Client: Which surface does this antibody Fv cover on its target, a response regulator transcription factor from Actinomycetes?

The target, possibly a single domain, is: MAHLSPRERQVLELIGEGLTNRQIAERLFLAEKTVKNRISSLLAKLGVGRRVQAAVIAERLRERADGQGPHDRADVPGPEEG

The starting Fv is: VH: QVQLQESGPGLVAPSQSLSITCTVSGFSLDNNADNWVRQPPGKGLEWLGMIAASGTLYYNSALKSRLSISKDNSKSQVFLKMNSLHTDDTARYYCARYQGPERIYWGQGTTLTVSS VL: DIVLTQSPASLSASVGETVTITCRASGNVRTRLAWYQQKQGKSPQLLVYYASSLTDGVPSRFSGSGSGTQYSLKINSLQPDDFGSYYCQHTFIFPLTFGGGTKLEIK

Folding the sequences together gives this model.
């Protein structure tokens, strides 16, 4: 999290938007296999075991980058709750 | 070193079809999306479409009924076909290989003139 | 489709000046915005991706910024080599539309 590469940040942001690996690959102009490998490395760097945990991190970072402010009380980790 | 070169017919009559070939050299194909972009004389860039690494196709909304993109990985070639040409289709046509958002290789472009 | 509106359409500036070119999107593109430079007779070249990340080899006097629907390219200490046309493109959702371009002429 503290020193994510541009490539890692790109993938993290798209995870936060709920995209599939195939959709991420198409948006990043890469093969799906490359995206899978980047996600695995990203999860390890973030110290999380699950994609949904990374999605929560991504949403908070995206909101700060867009200048919309945090929505901490509304964040609920888990793909089925969005 | 990746190089892209477009080749096409140069001059075509209205109502006919265009085929342009993009030949990619100096690099193996495994992790990219190939885009087509055109630029009419003195005007801006217009995105035409993309073929993803998976083979999934995306097209310019206004032109999609006339466009077809395909590729042949064994020949390292990407193809653009456009039907029912108008004089407004006169432009320089580029292929561009996107390898992540941070790395884009452009061909030099090839000029198509649509005229009787 | 997301429409990108660039302004100004053209501008003239002197060597050493700072110029800013803007790109407004008709919808939120979430920083998935690229800037290209095209010199006359040449293919476009990527300058900035993801709104603010400089492509390798691009001088640091170029900088991109913005979020949401508003994006800018800034060129500090304008050099003679900087004249040409500049285009924004979003890479948020298909189709990947370009802005109309900005022609930068050096006085």
């Amino acid at each position: 999290m503290a020193h994510l590469s541009p490539r890692e940040r790109q993938v993290l942001e798209l995870i936060g938007e709920g995209l599939t690996n195939r959709q991420i690959a198409e948006r990043l102009f890469l093969a799906e296999k490359t995206v899978k490998n980047r996600i695995s490395s990203l999860l390890a760097k973030l110290g999380v075991g699950r994609r949904v945990q990374a999605a929560v991190i991504a949403e908070r970072l995206r909101e700060r980058a867009d200048g919309q402010g945090p929505h901490d009380r509304a964040d609920v980790p888990g793909p089925e709750e969005g | 070193q990746v190089q892209l070169q477009e080749s096409g017919p140069g001059l075509v009559a209205p109502s006919q079809s265009l085929s342009i070939t993009c030949t990619v050299s100096g690099f193996s194909l495994d992790n990219n999306a190939d885009n087509w972009v055109r630029q009419p004389p003195g005007k801006g860039l217009e995105w035409l479409g993309m073929i993803a690494a998976s083979g999934t196709l995306y097209y310019n909304s206004a032109l999609k009924s006339r466009l077809s993109i395909s590729k042949d990985n064994s020949k390292s070639q990407v193809f653009l076909k456009m039907n029912s040409l108008h004089t407004d289709d006169t432009a320089r046509y580029y292929c561009a290989r996107y390898q992540g958002p941070e790395r884009i290789y452009w061909g030099q472009g090839t000029t198509l003139t649509v005229s009787s | 489709d997301i429409v990108l509106t660039q302004s100004p359409a053209s501008l003239s500036a002197s060597v050493g000046e700072t110029v800013t070119i803007t790109c407004r999107a008709s919808g939120n593109v979430r920083t998935r915005l690229a800037w290209y430079q095209q010199k006359q007779g040449k293919s476009p070249q990527l300058l900035v991706y993801y709104a603010s990340s400089l492509t390798d080899g691009v001088p640091s006097r170029f900088s991109g910024s913005g979020s949401g629907t508003q994006y800018s390219l800034k060129i500090n200490s304008l050099q003679p080599d900087d004249f040409g046309s500049y285009y924004c493109q979003h890479t948020f959702i298909f189709p990947l539309t370009f802005g109309g371009g900005t022609k930068l002429e050096i006085k």

Consultant: It covers a helical face rich in charged residues, including Arg7, Glu13, Glu17 and Glu26, and the loop from Phe29 to Ala31. Both antibody chains gather around target Phe29. Numbering runs sequentially along each chain. Every structure and effect here is a computer prediction, not a measurement.

Client: What comes of changing heavy tyrosine 58 to phenylalanine and light isoleucine 93 to glutamine?

Consultant: The modelled interface improves, and this mutant becomes the template for further swaps. Without the hydroxyl, heavy Phe58 loses its hydrogen bond to target Glu26 but still rests against it. Light Ile93 grazes target Arg27, while glutamine finds no steady partner. These contacts don't explain the gain.

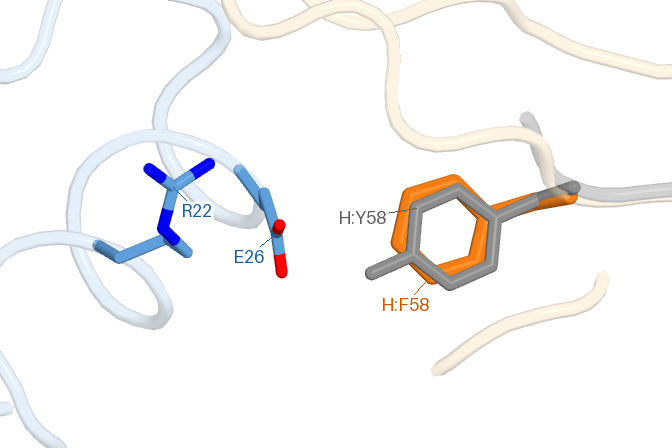
Heavy tyrosine 58 (gray) to phenylalanine (orange), with target Arg22 and Glu26 (blue). Here and below, any dashes link polar atoms that lie close in one sampled model; the discussion ignores those that don't recur across predictions.

Client: And heavy asparagine 31 to arginine with heavy glutamine 99 to tryptophan?

Consultant: Predicted affinity decreases, so the template stays. Heavy Asn31 fits against target Leu30, Ala31 and Thr34, hydrogen bonding to Thr34 and the Ala31 backbone. Arginine manages only a backbone bond to Ala31. Heavy position 99 skims the loop either way. Added bulk may be the trouble, at either site.

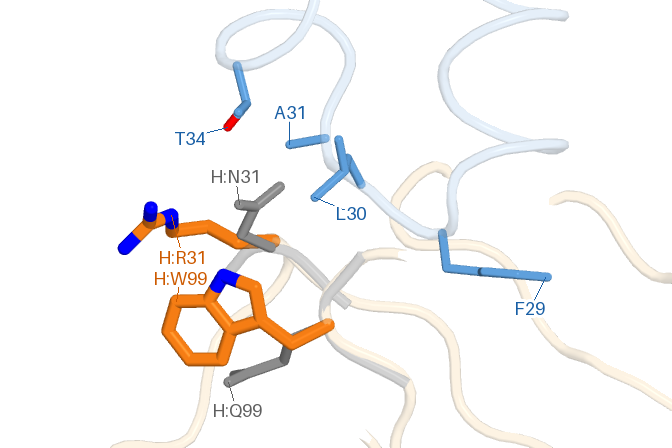
Heavy asparagine 31 to arginine and glutamine 99 to tryptophan, with target Phe29, Leu30, Ala31 and Thr34.

Client: What about heavy proline 101 to lysine and light arginine 32 to lysine?

Consultant: The modelled interface deteriorates sharply, and both are dropped. In the template, heavy Pro101 lies against target Leu28, while light Arg32 touches target Leu14 and forms salt bridges with Glu13 and Glu17. The mutant cannot be placed reliably, so there are no new contacts to interpret.

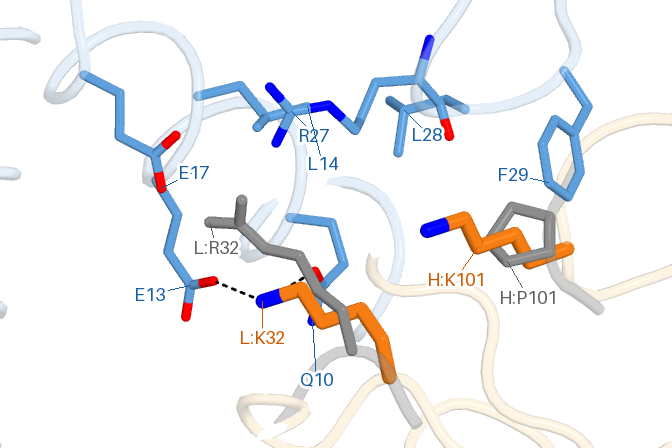
Light arginine 32 and heavy proline 101 each to lysine, with target Glu13, Leu14, Glu17 and Leu28.

Client: Heavy tyrosine 98 to arginine, with light arginine 32 to phenylalanine?

Consultant: Predicted affinity increases, and both join the template. Heavy position 98 meets target Phe29 as before. Light Phe32 trades the salt bridges for packing against target Gln10, Glu13 and Leu14, and removes a positive charge near target Arg27. Perhaps this patch suits a ring, since even glutamine and glutamate offer nonpolar stems. Credit is uncertain, though. Heavy Ser54 also gains a hydrogen bond to target Glu26, and light Arg30 switches its salt bridge from target Glu17 to Asp66.

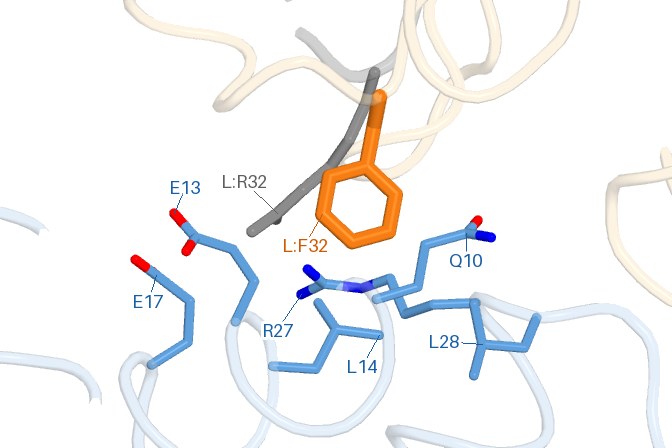
Light arginine 32 to phenylalanine, with target Gln10, Glu13, Leu14, Glu17 and Arg27.

Client: How about heavy serine 54 to alanine and light serine 53 to arginine?

Consultant: That is expected to hurt, and neither is kept. Heavy Ala54 cannot hydrogen bond to target Glu26, and light Arg53 presses on target Pro6, which serine only brushes. Positive charge near target Arg9 may be unwelcome, though this pair alone can't establish that.

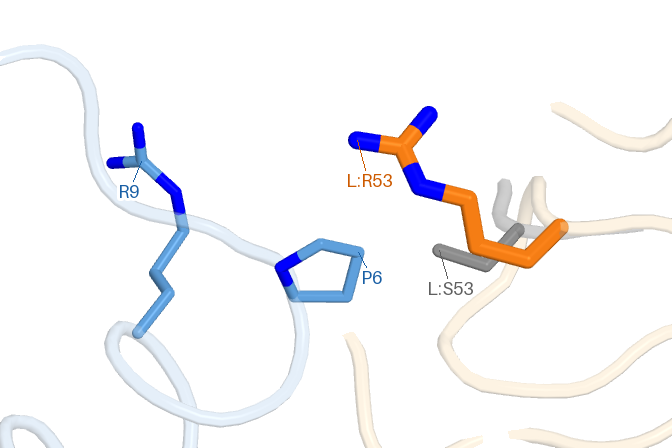
Light serine 53 to arginine, with target Pro6 and Arg9.

Client: Heavy asparagine 31 to serine, plus light serine 53 to isoleucine?

Consultant: Predicted affinity holds about level, and the template stands. Heavy Ser31 lacks asparagine's hydrogen bonds but stays against target Leu30 and Ala31. Light Ile53 settles on target Pro6, while heavy Pro101 leaves target Gln10. Either the changes offset each other or they matter little.

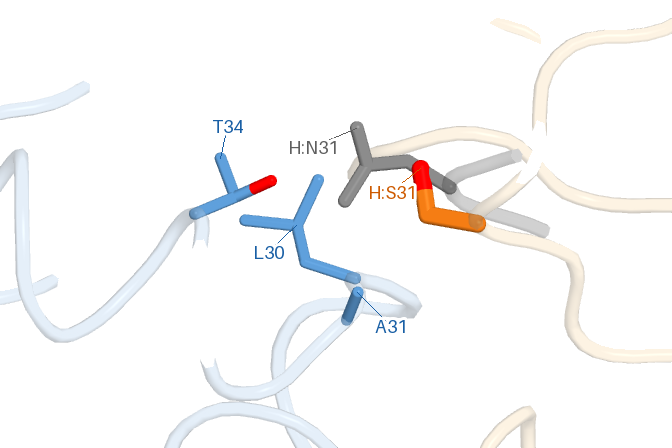
Heavy asparagine 31 to serine, with target Leu30, Ala31 and Thr34.

Client: What do light phenylalanine 92 to tyrosine and light glutamine 93 to glycine do?

Consultant: The modelled interface fares about the same, so neither is adopted. Light Tyr92 hydrogen bonds to target Glu17 and Arg62, but its backbone bond to target Arg27 goes, as does light Phe94's packing there. Light position 93 remains peripheral. New hydrogen bonds need not bring a net gain.

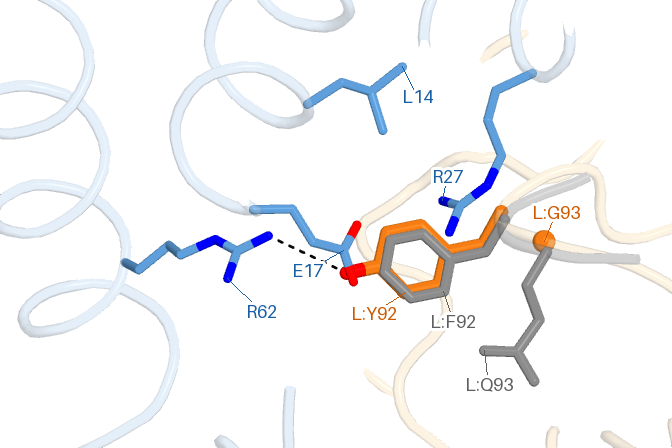
Light phenylalanine 92 to tyrosine and glutamine 93 to glycine, with target Glu17, Arg27 and Arg62.

Client: And light threonine 31 to serine alone?

Consultant: This swap is expected to help, and it enters the template. Neither residue steadily touches the target, so contacts offer no explanation. Removing the methyl group might let the loop carrying light Phe32 settle differently.

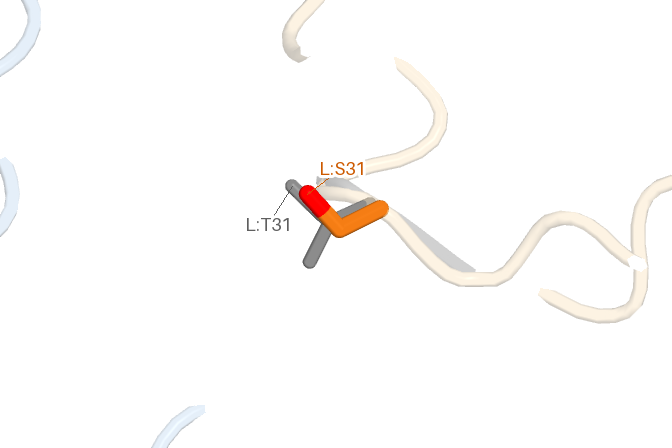
Light threonine 31 to serine, with no target residue near enough to draw.

Client: Heavy glycine 100 to valine, with heavy glutamate 102 to tryptophan?

Consultant: Predicted affinity decreases steeply, and the template is unchanged. Heavy Val100 touches target Leu30 but loses glycine's backbone hydrogen bond to Phe29. Heavy Trp102 lies against target Arg7 without glutamate's salt bridge. Heavy Asn31 loses its hydrogen bonds too. A branched side chain may crowd the target loop, though the missing charge could matter as much.

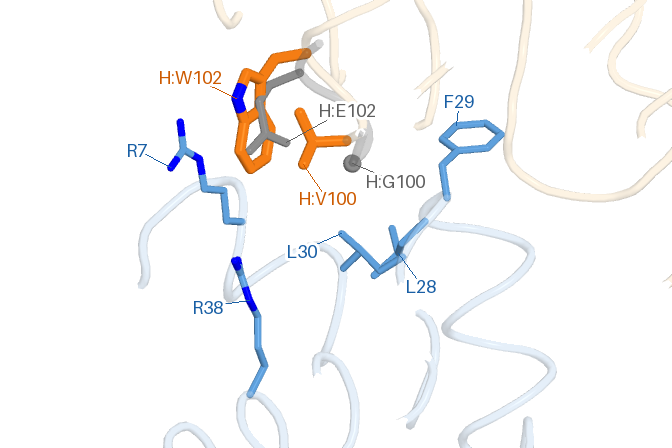
Heavy glycine 100 to valine and glutamate 102 to tryptophan, with target Arg7, Phe29 and Leu30.

Client: What about heavy phenylalanine 58 to tyrosine and light phenylalanine 32 to tryptophan?

Consultant: The modelled interface deteriorates, so both phenylalanines stay. Heavy Tyr58 regains its hydrogen bond to target Glu26, and light Trp32 reaches target Leu28 and hydrogen bonds to Glu13. However, light Arg30, Phe92 and Phe94 lose packing against target Glu13, Glu17 and Glu26, respectively. The larger ring may displace its neighbours.

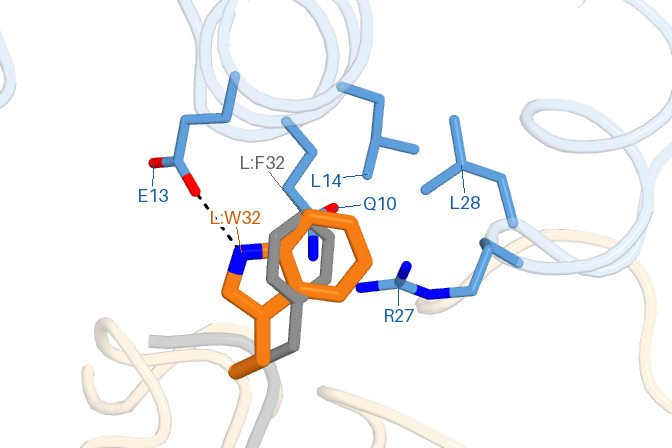
Light phenylalanine 32 to tryptophan, with target Gln10, Glu13, Leu14 and Leu28.

Client: Heavy aspartate 30 to threonine and heavy alanine 52 to leucine?

Consultant: Together they are expected to hurt, and are set aside. Heavy Thr30 loses a faint contact with target Ala31, while heavy Leu52 meets target Glu26 more fully than alanine does. Heavy Asn31 loses its hydrogen bonds and its contact with target Leu30, suggesting a disturbed fit along the loop.

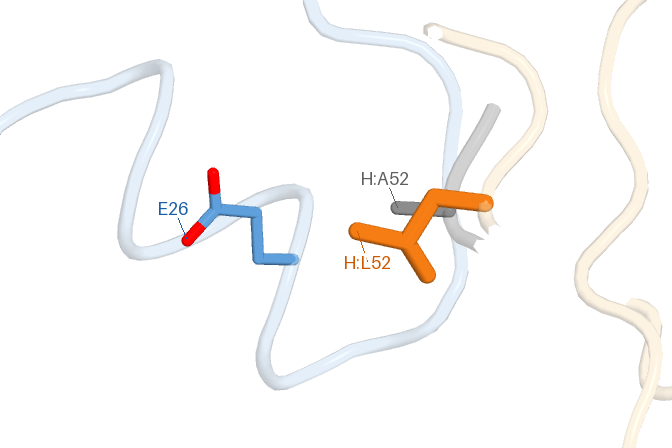
Heavy alanine 52 to leucine, with target Glu26.

Client: How does light phenylalanine 32 to tryptophan fare with light threonine 91 to arginine?

Consultant: There is a large decrease in predicted affinity, and neither carries forward. Light Trp32 shows the same contacts and neighbouring losses as before. Light Arg91 touches target Phe29, as threonine does. The steeper fall suggests that a long, charged side chain fits poorly there, although arginine is not tested alone.

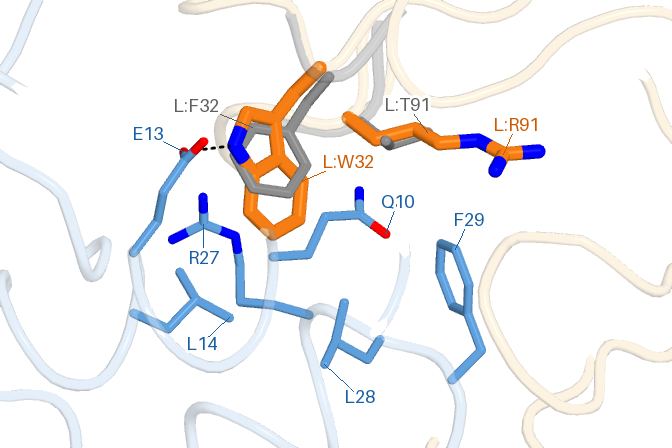
Light phenylalanine 32 to tryptophan and threonine 91 to arginine, the old binder overlaid on the new pose, with target Glu13, Leu14 and Phe29.

Client: Light phenylalanine 92 to tryptophan, with light glutamine 93 to serine?

Consultant: Little change in affinity is predicted, and the template remains. Light Trp92 keeps the contact with target Glu17 and the backbone bond to Arg27, and also reaches Leu14. Light position 93 still only grazes target Arg27. There seems to be room for different rings at light position 92.

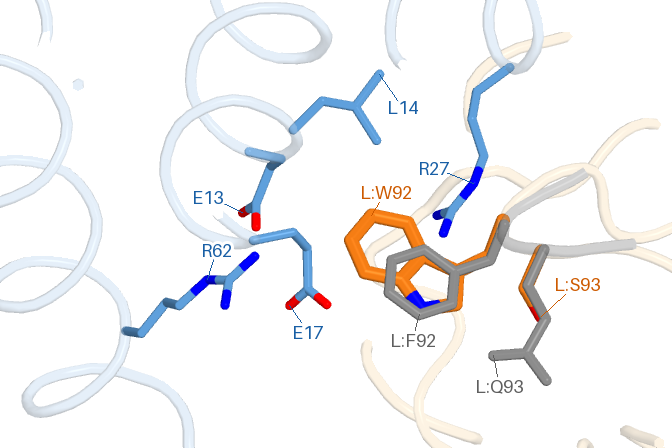
Light phenylalanine 92 to tryptophan and glutamine 93 to serine, with target Leu14, Glu17 and Arg27.

Client: And light phenylalanine 32 to valine?

Consultant: The modelled interface deteriorates greatly, so phenylalanine stays. Valine still touches target Gln10 but no longer Glu13 or Leu14. This swap comes alone, so the loss is its own. Being hydrophobic is apparently not enough without the ring's reach.

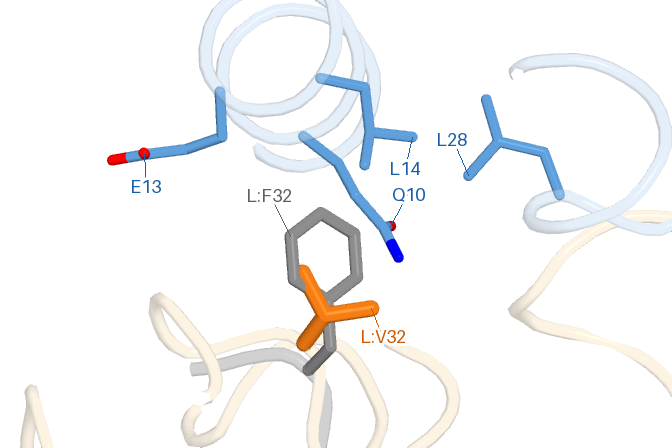
Light phenylalanine 32 to valine, with target Gln10, Glu13, Leu14 and Leu28.

Client: What of heavy serine 54 to alanine with light serine 53 to glutamine?

Consultant: Predicted affinity is essentially unchanged, and the template holds. Heavy Ala54 again loses the bond to target Glu26, while light Gln53 takes over from light Tyr50 against target Pro6. That bond looks dispensable, which points to light Arg53 as the likelier problem in the earlier alanine mutant.

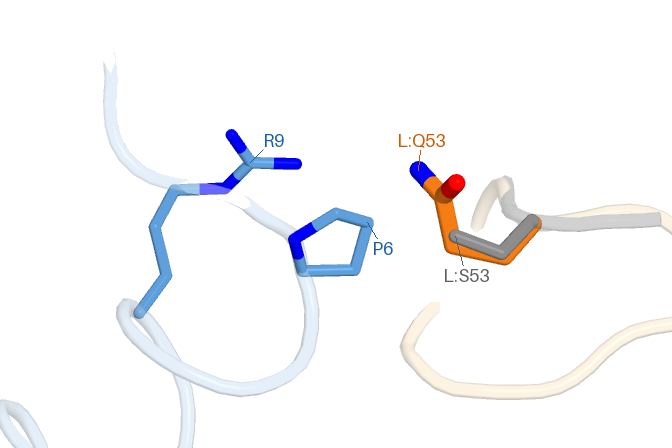
Light serine 53 to glutamine, with target Pro6 and Arg9.

Client: Heavy serine 54 to leucine, with light tyrosine 49 to phenylalanine?

Consultant: The pair is expected to hurt and is not kept. Heavy Leu54 gives up the bond to target Glu26 and only brushes Arg22 and Glu32. Light Phe49, in the framework, loses a faint touch on target Pro6. A greasy side chain among charges may be the cost, but the swaps aren't separated.

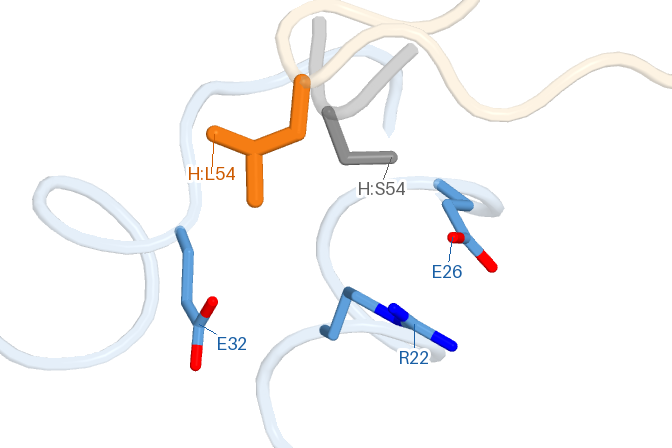
Heavy serine 54 to leucine, with target Arg22, Glu26 and Glu32.

Client: Which design comes out best overall?

Consultant: The template carrying heavy Phe58 and Arg98 with light Ser31, Phe32 and Gln93. Its interface is confidently modelled, and its predicted affinity is far above the starting design's.

Its sequence is: VH: QVQLQESGPGLVAPSQSLSITCTVSGFSLDNNADNWVRQPPGKGLEWLGMIAASGTLFYNSALKSRLSISKDNSKSQVFLKMNSLHTDDTARYYCARRQGPERIYWGQGTTLTVSS VL: DIVLTQSPASLSASVGETVTITCRASGNVRSFLAWYQQKQGKSPQLLVYYASSLTDGVPSRFSGSGSGTQYSLKINSLQPDDFGSYYCQHTFQFPLTFGGGTKLEIK

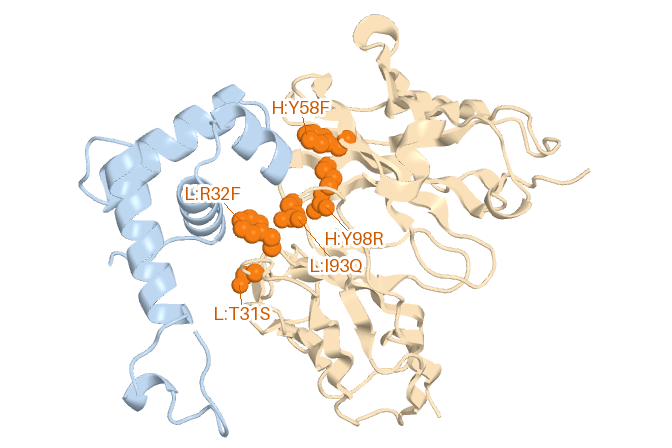
The final complex, target pale blue and binder pale orange, with side chains that differ from the start as orange spheres.

Client: So what does this target want from a binder?

Consultant: The predictions favor phenylalanine at light position 32, spanning target Gln10, Glu13 and Leu14. Valine appears too short there and tryptophan possibly too large. They favor enclosing target Phe29 with heavy Ala33, Met50 and Arg98 and light Thr91 and Leu96. In the heavy chain, they lean toward Gly100 for backbone pairing with target Phe29, an acidic residue at 102 opposite target Arg7, and a small polar residue at 31 beside the loop. Heavy Thr56 and Phe58 cover target Glu26, and light position 92 accepts phenylalanine, tyrosine or tryptophan against target Glu17.

Less certainly, because the swaps come in pairs, the predictions discourage arginine at light positions 53 and 91, and bulk at heavy positions 31, 52, 54 and 100. They also give no reason to chase a hydrogen bond at the expense of neighbouring packing.